# Substitutions in a minibinder against a Mut7-C RNAse domain-containing protein

The target is a Mut7-C RNAse domain-containing protein from a Candidatus Rokubacteria bacterium.

Target sequence: MRRRAAVPKPPTPRLAPLSERIGVLLRRAQPFAYCDACLADYFVAPLSAAQRAARLVGATDGFSRKLRRCRTCHELTDVTWRVRPVSSFLSWGSRGA

Starting binder: GREVLREAKRILRDYLNGKGVSINELKMAIIGALYAMGYDDEEKIRNIMSVPSPQAAAYKLEPYVIVLEIYIEEEEAANQ

Predicted starting complex, target first:
Amino acid sequence: MRRRAAVPKPPTPRLAPLSERIGVLLRRAQPFAYCDACLADYFVAPLSAAQRAARLVGATDGFSRKLRRCRTCHELTDVTWRVRPVSSFLSWGSRGA
Amino acid sequence: GREVLREAKRILRDYLNGKGVSINELKMAIIGALYAMGYDDEEKIRNIMSVPSPQAAAYKLEPYVIVLEIYIEEEEAANQ
């Protein structure tokens, strides 16, 4: 079978940072938490890049990052997840009760 | 891309709803979509295939479908 080494991969997607991609994944997978290694595997990214991106996401309002068990691998390690607001009034223009 | 994502999402939905889809069918749908989009890293394929056979392990595959959604949406945004 001839090799298609000369066929380029599809054009690079828009340059969305890995942190934005992780944020979307965590919003859609809420409330589950994932470690950096599993996030790296899901996105095919170097572990160091996934770690940096997940730390950025974890520092963002609406996300949390703590030592917890990963949903995928069950390792007790730093994981990041989307925190669902306890009160939806903050999301709908109501100032807290 | 969209057709393979739509197929993978349908298979995931059917699997989660107990409609006779095996975990291997779900794995093949995800892998096929990855190949179609050029994300066919051999180690990633091996990782997907190594998810345990019991259907209770299918939750480990769900984020791959979300990743595929993200990639498709980015391609669509780039084409606007």

All structures and binding effects described here are predicted by computation, and none has been measured.

## Design 1

How does the starting binder respond to Lys44 to Phe together with Val67 to Tyr?

Result: The modelled interaction gets much weaker, and no reliable pose emerges. Binder Lys44, in helix 3, originally hydrogen-bonds to the backbone of target Tyr42, while Val67, in helix 4, rests against target Tyr42 and Phe43. Either the lost bond or crowding by tyrosine could be responsible.

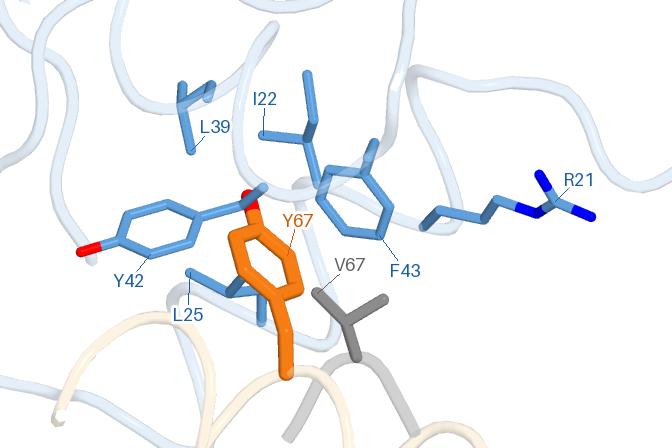
Val67 to Tyr, with the old side chain gray, the new one orange, and target residues including Tyr42 and Phe43 blue. Each close-up shows one of several predicted models, with close polar atoms joined by dashes; the description keeps to bonds found in a majority of the models.

## Design 2

What happens with Lys44 to Arg and Glu69 to Phe?

Result: This is a poorer predicted binder than the start. The arginine forms a salt bridge with target Asp41, but the phenylalanine only grazes target Arg28, formerly the glutamate's salt-bridge partner. The binder also shifts, so neither substitution can be singled out.

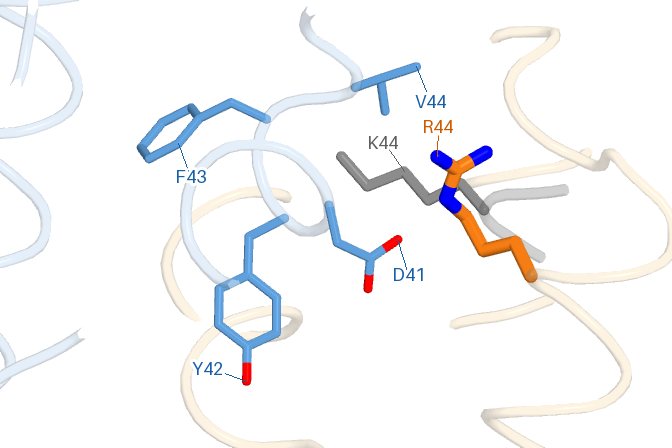
Lys44 to Arg beside target Asp41 and Val44.

## Design 3

What does shortening a helix 4 side chain, Glu73 to Asp, do?

Result: The predicted effect is positive, making this the best design so far. Position 73 loses its salt bridge to target Arg28, while binder Lys44 gains one to target Asp41 and binder Tyr39 meets target Val44. These gains may outweigh the loss.

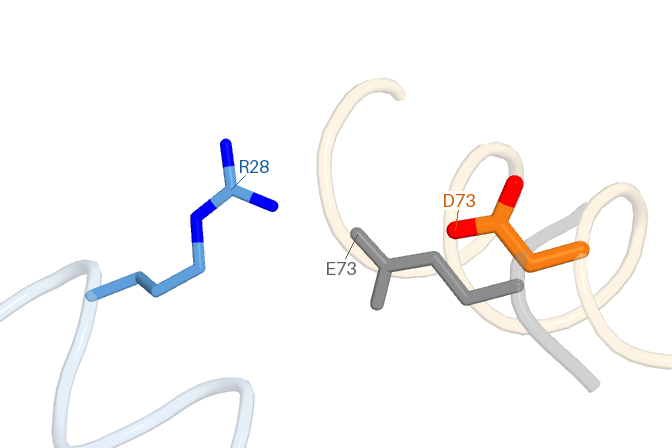
Glu73 to Asp with target Arg28.

## Design 4

How do Tyr59 to Trp and Ile66 to Tyr, both in helix 4, fare?

Result: The pair is predicted to be very harmful. Position 59 still lies against target Arg71, and position 66 adds target Ala29 to its contacts with Leu25 and Arg28. The larger rings may fit less well, but the contacts do not explain the decline.

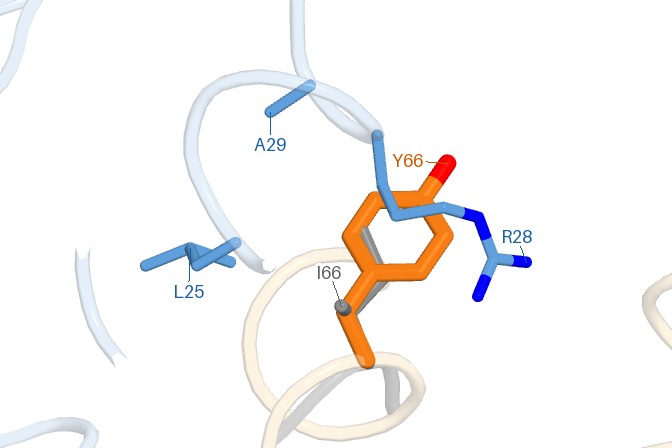
Ile66 to Tyr near target Leu25, Arg28 and Ala29.

## Design 5

What follows from Lys44 to Asp plus Tyr71 to Asn?

Result: Predicted binding is far weaker, with no dependable placement of the binder. Aspartate puts a negative charge near target Asp41, and asparagine removes the ring that lies against target Arg21 and Phe43. Either could be costly.

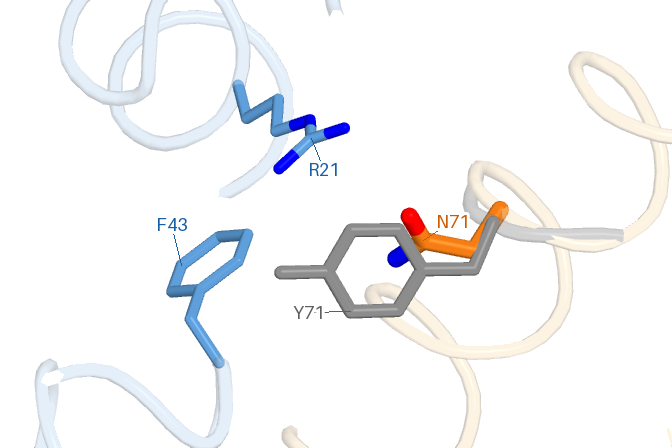
Tyr71 to Asn with target Arg21 and Phe43.

## Design 6

What is the effect of the binder's Asp41 to Ser, in a loop, and Gln55 to Glu, in helix 4?

Result: The modelled interaction gets stronger, and both substitutions join Asp73 in the best design so far. Neither position touches the target consistently, before or after. Binder Tyr59 gains a backbone hydrogen bond to target Thr72, suggesting an indirect benefit from one or both.

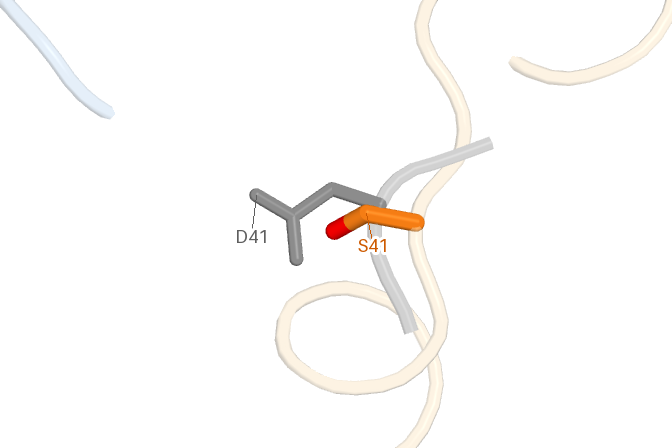
The binder's Asp41 to Ser, with no target residue close enough to draw.

## Design 7

Does Ala78 to Gln, near the end of helix 4, make a difference?

Result: It is predicted to be harmless but no real improvement, and is not kept. Alanine has no lasting target contact, and glutamine merely brushes target Leu15, probably too lightly to matter.

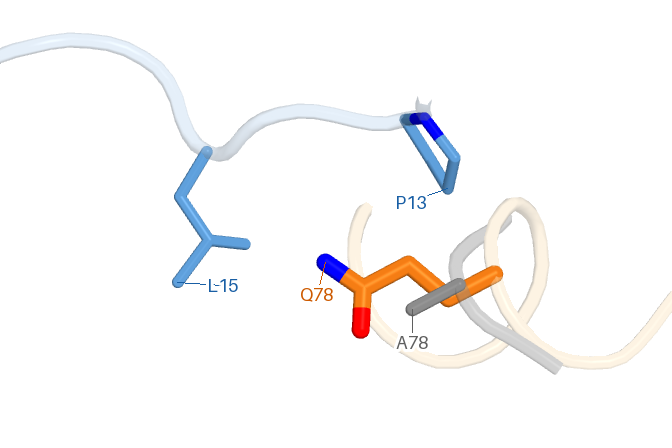
Ala78 to Gln near target Pro13 and Leu15.

## Design 8

How does Tyr71 to Gln alone compare with the best design so far?

Result: It gives a much poorer predicted binder. Tyrosine lies against target Arg21 and Phe43 and hydrogen-bonds to the latter's backbone. Glutamine instead touches target Leu15 and bonds to Arg21, which loses its salt bridge with binder Glu74. The new contacts apparently cannot replace those the tyrosine supports.

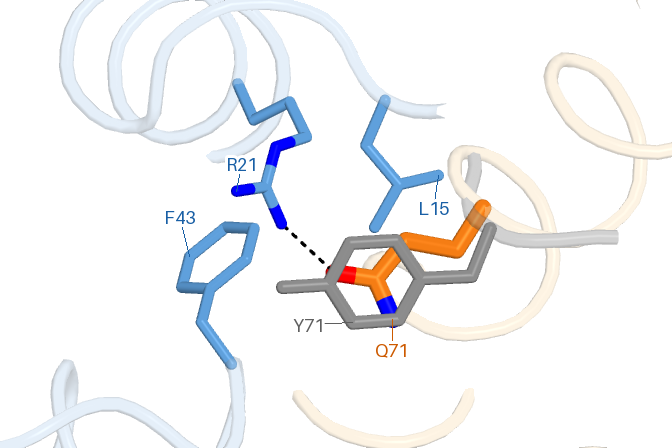
Tyr71 to Gln among target Leu15, Arg21 and Phe43.

## Design 9

What comes of pairing Lys44 to Ser with Pro63 to Leu?

Result: The predicted effect is strongly negative, and the pose becomes uncertain. Serine cannot keep the salt bridge to target Asp41, and leucine may not fit where the compact proline nestles against target Tyr34 and Tyr42. Their effects cannot be separated.

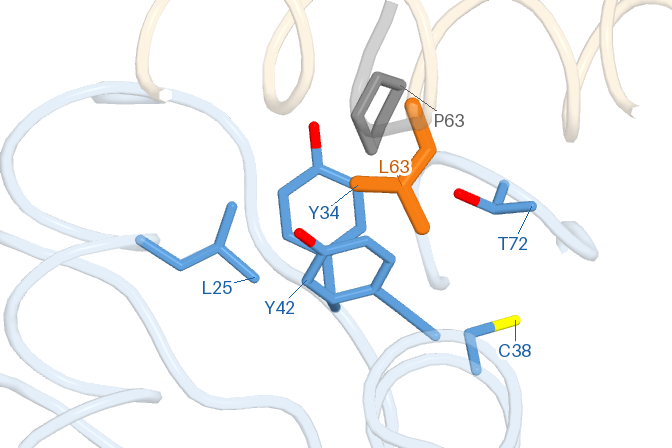
Pro63 to Leu near target Tyr34 and Tyr42.

## Design 10

What does Leu34 to Val do in helix 2?

Result: The modelled interaction gets much weaker. Leucine only skims target Val44, yet with valine that contact goes, the binder shifts, and its Tyr59 loses the bond to target Thr72. Leucine may support the binder's own helix packing, a role that could suit the shorter, beta-branched valine poorly.

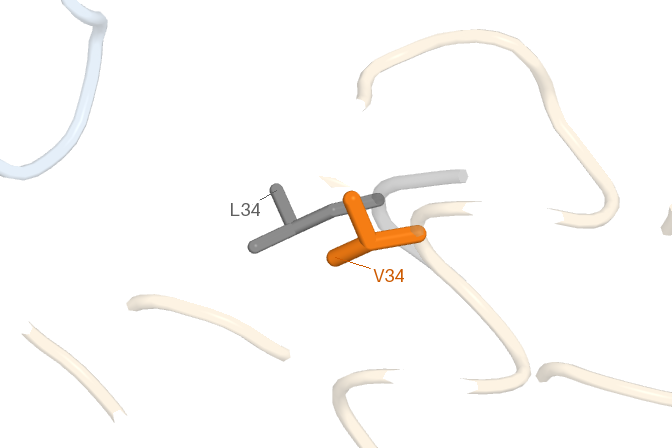
Leu34 to Val, with no target residue near enough to show.

## Design 11

How does exchanging isomers, Ile66 to Leu, turn out?

Result: This substitution is predicted to be very harmful. Leucine retains contact with target Leu25 and Arg28 and adds Ala29, so no lost contact accounts for it. The site may depend on isoleucine's particular shape as well as its hydrophobicity.

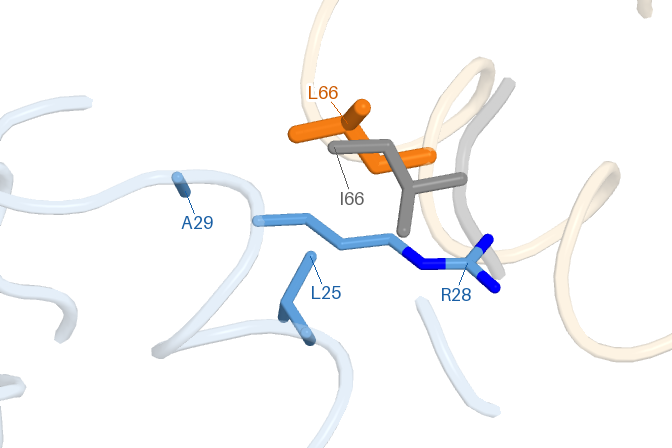
Ile66 to Leu beside target Leu25, Arg28 and Ala29.

## Design 12

What if Glu74 to Ile accompanies Ala78 to Gln?

Result: The design is a far poorer predicted binder. Position 74 still touches target Leu15 but loses its salt bridge to target Arg21, and Gln78 makes no stable contact. Since Ala78 to Gln alone is neutral, losing the glutamate is the likely cause.

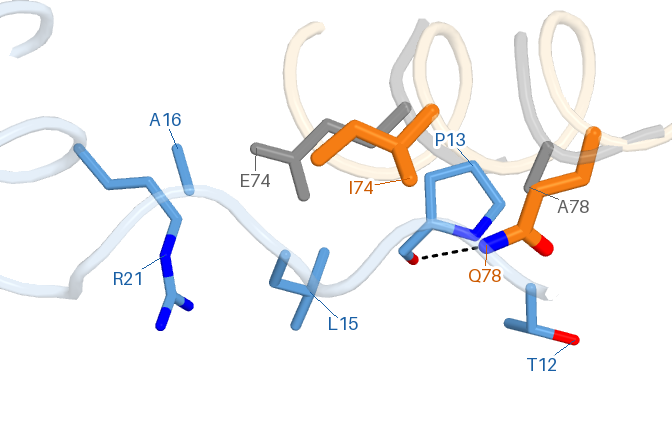
Glu74 to Ile and Ala78 to Gln near target Leu15 and Arg21.

## Design 13

What do Lys60 to Ile and, at the binder's C-terminus, Gln80 to Tyr bring?

Result: The predicted effect is negative. Position 60 keeps its hydrogen bond to target Tyr42, which uses the binder's backbone, and position 80 stays out of regular contact. Binder Tyr59 loses its bond to target Thr72, a possible cost of either substitution.

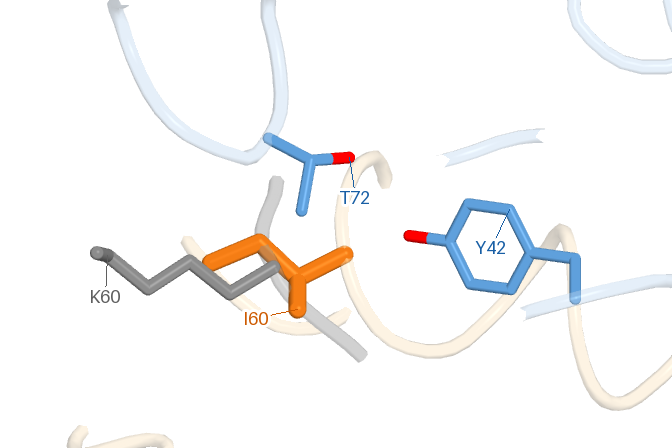
Lys60 to Ile with target Tyr42 and Thr72.

## Design 14

How does the binder respond to Tyr64 to Arg with Ile66 to Phe?

Result: Modelled binding weakens sharply, leaving no trustworthy pose. Binder Tyr64 normally hydrogen-bonds to target Asp41 and leans on target Tyr42. Arginine removes that ring, while phenylalanine adds bulk beside target Leu25 and Arg28, at a position already seen to be sensitive. Both may contribute.

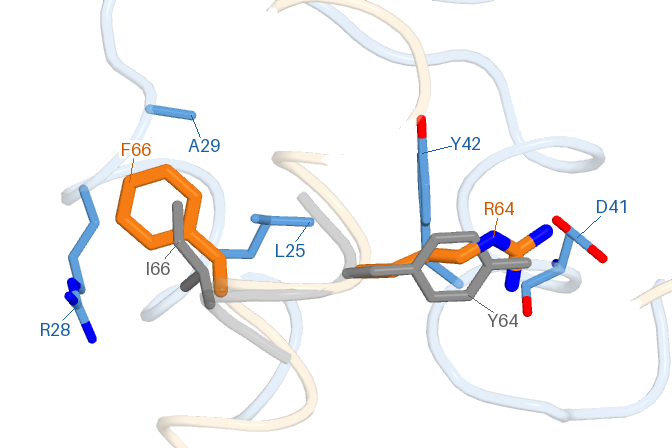
Tyr64 to Arg and Ile66 to Phe with target Leu25, Arg28, Asp41 and Tyr42.

## Design 15

What does Lys44 to Asp do by itself?

Result: It is predicted to be highly harmful, and the binder cannot be placed with confidence. Lysine forms a salt bridge with target Asp41 and hydrogen-bonds to its backbone. Reversing the charge probably turns attraction into repulsion, which alone could account for design 5.

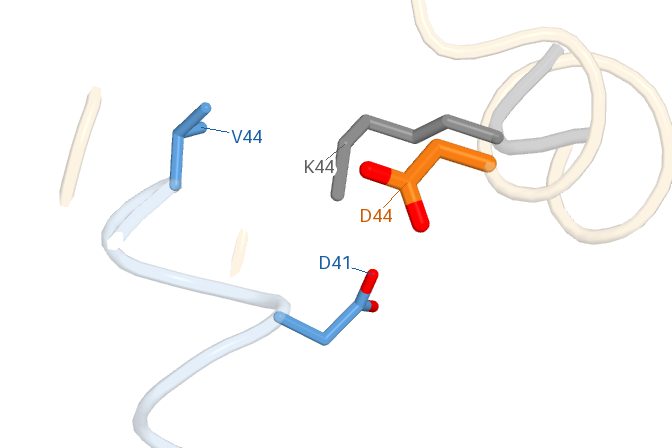
Lys44 to Asp near target Asp41 and Val44.

## Design 16

How do Lys60 to Leu and Ile66 to Glu fare together?

Result: The modelled interaction gets far weaker, and no clear pose remains. Glutamate could in principle pair with target Arg28, but it puts a charge where isoleucine covers the nonpolar target Leu25. Leucine at 60 could still offer a backbone bond to target Tyr42, though losing the lysine may also matter.

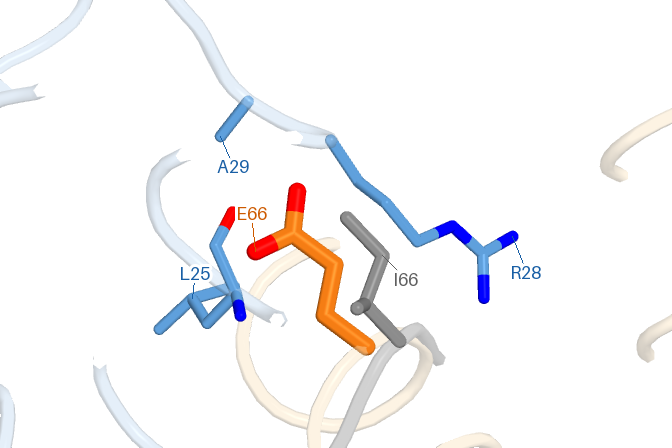
Ile66 to Glu with target Leu25, Arg28 and Ala29.

## Design 17

What is the outcome of Tyr39 to Arg in a binder loop?

Result: The predicted effect is large and negative. Both side chains touch target Val44, so the contacts offer no clear explanation. An aromatic ring plausibly suits that nonpolar neighbour better than a flexible, charged chain.

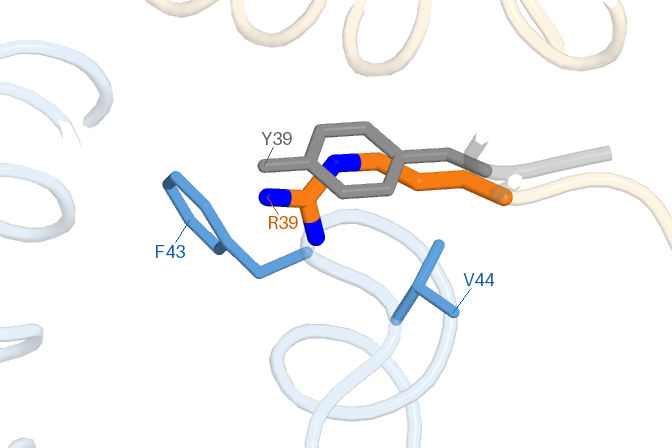
Tyr39 to Arg beside target Phe43 and Val44.

## Design 18

What happens with Tyr59 to Arg and Glu69 to Ser?

Result: This is a better predicted binder, and both substitutions are kept. Arginine preserves the packing against target Arg71 and His74, and hydrogen-bonds to the backbone of target Thr72, a residue the tyrosine engages through its own backbone. Serine gives up the salt bridge to target Arg28. Neither substitution is tested alone, so the credit belongs to the pair.

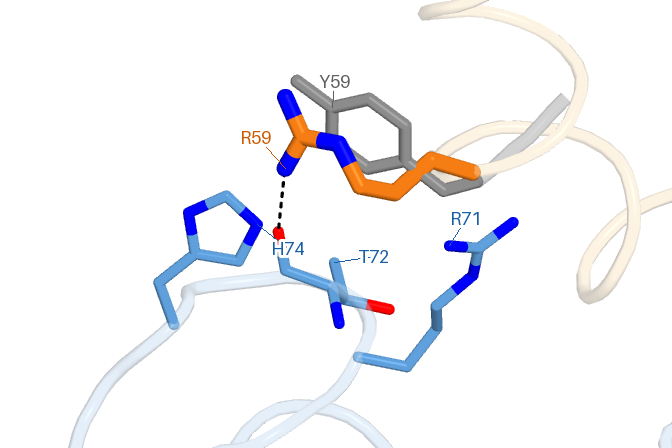
Tyr59 to Arg with target Arg71, Thr72 and His74.

## The best design overall

Design 18 is a far better predicted binder than the start. It carries Asp41 to Ser, Gln55 to Glu, Tyr59 to Arg, Glu69 to Ser and Glu73 to Asp.

Final sequence: GREVLREAKRILRDYLNGKGVSINELKMAIIGALYAMGYDSEEKIRNIMSVPSPEAAARKLEPYVIVLSIYIDEEEAANQ

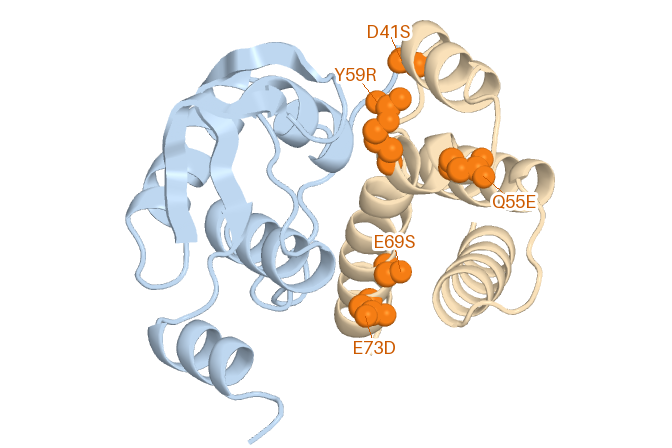
The final complex, with the target pale blue, the binder pale orange and side chains that differ from the start as orange spheres.

## What this target wants from a binder

The predictions favor a closely fitted, largely nonpolar face on helix 4. Binder Pro63, Tyr64, Ile66, Val67 and Ile70 together cover target Val24, Leu25, Tyr34, Tyr42 and Phe43. Of these binder residues, only Ile66 is substituted alone, and even leucine serves poorly there.

Around this face, they favor a positive Lys44 opposite target Asp41, a negative Glu74 opposite target Arg21, and a Tyr71 that both packs against target Phe43 and bonds to its backbone. Binder Tyr39 and Leu34 are also worth keeping despite their modest contacts. Arginine suits position 59, at least alongside Ser69, and the salt bridges to target Arg28 appear dispensable.

The predictions disfavor reversing the charge at binder position 44, removing it at 74, trading the rings at 39 and 71 for flexible polar chains, and shortening Leu34. Every design that replaces Ile66 has much weaker predicted binding, even when the new side chain touches more of the target.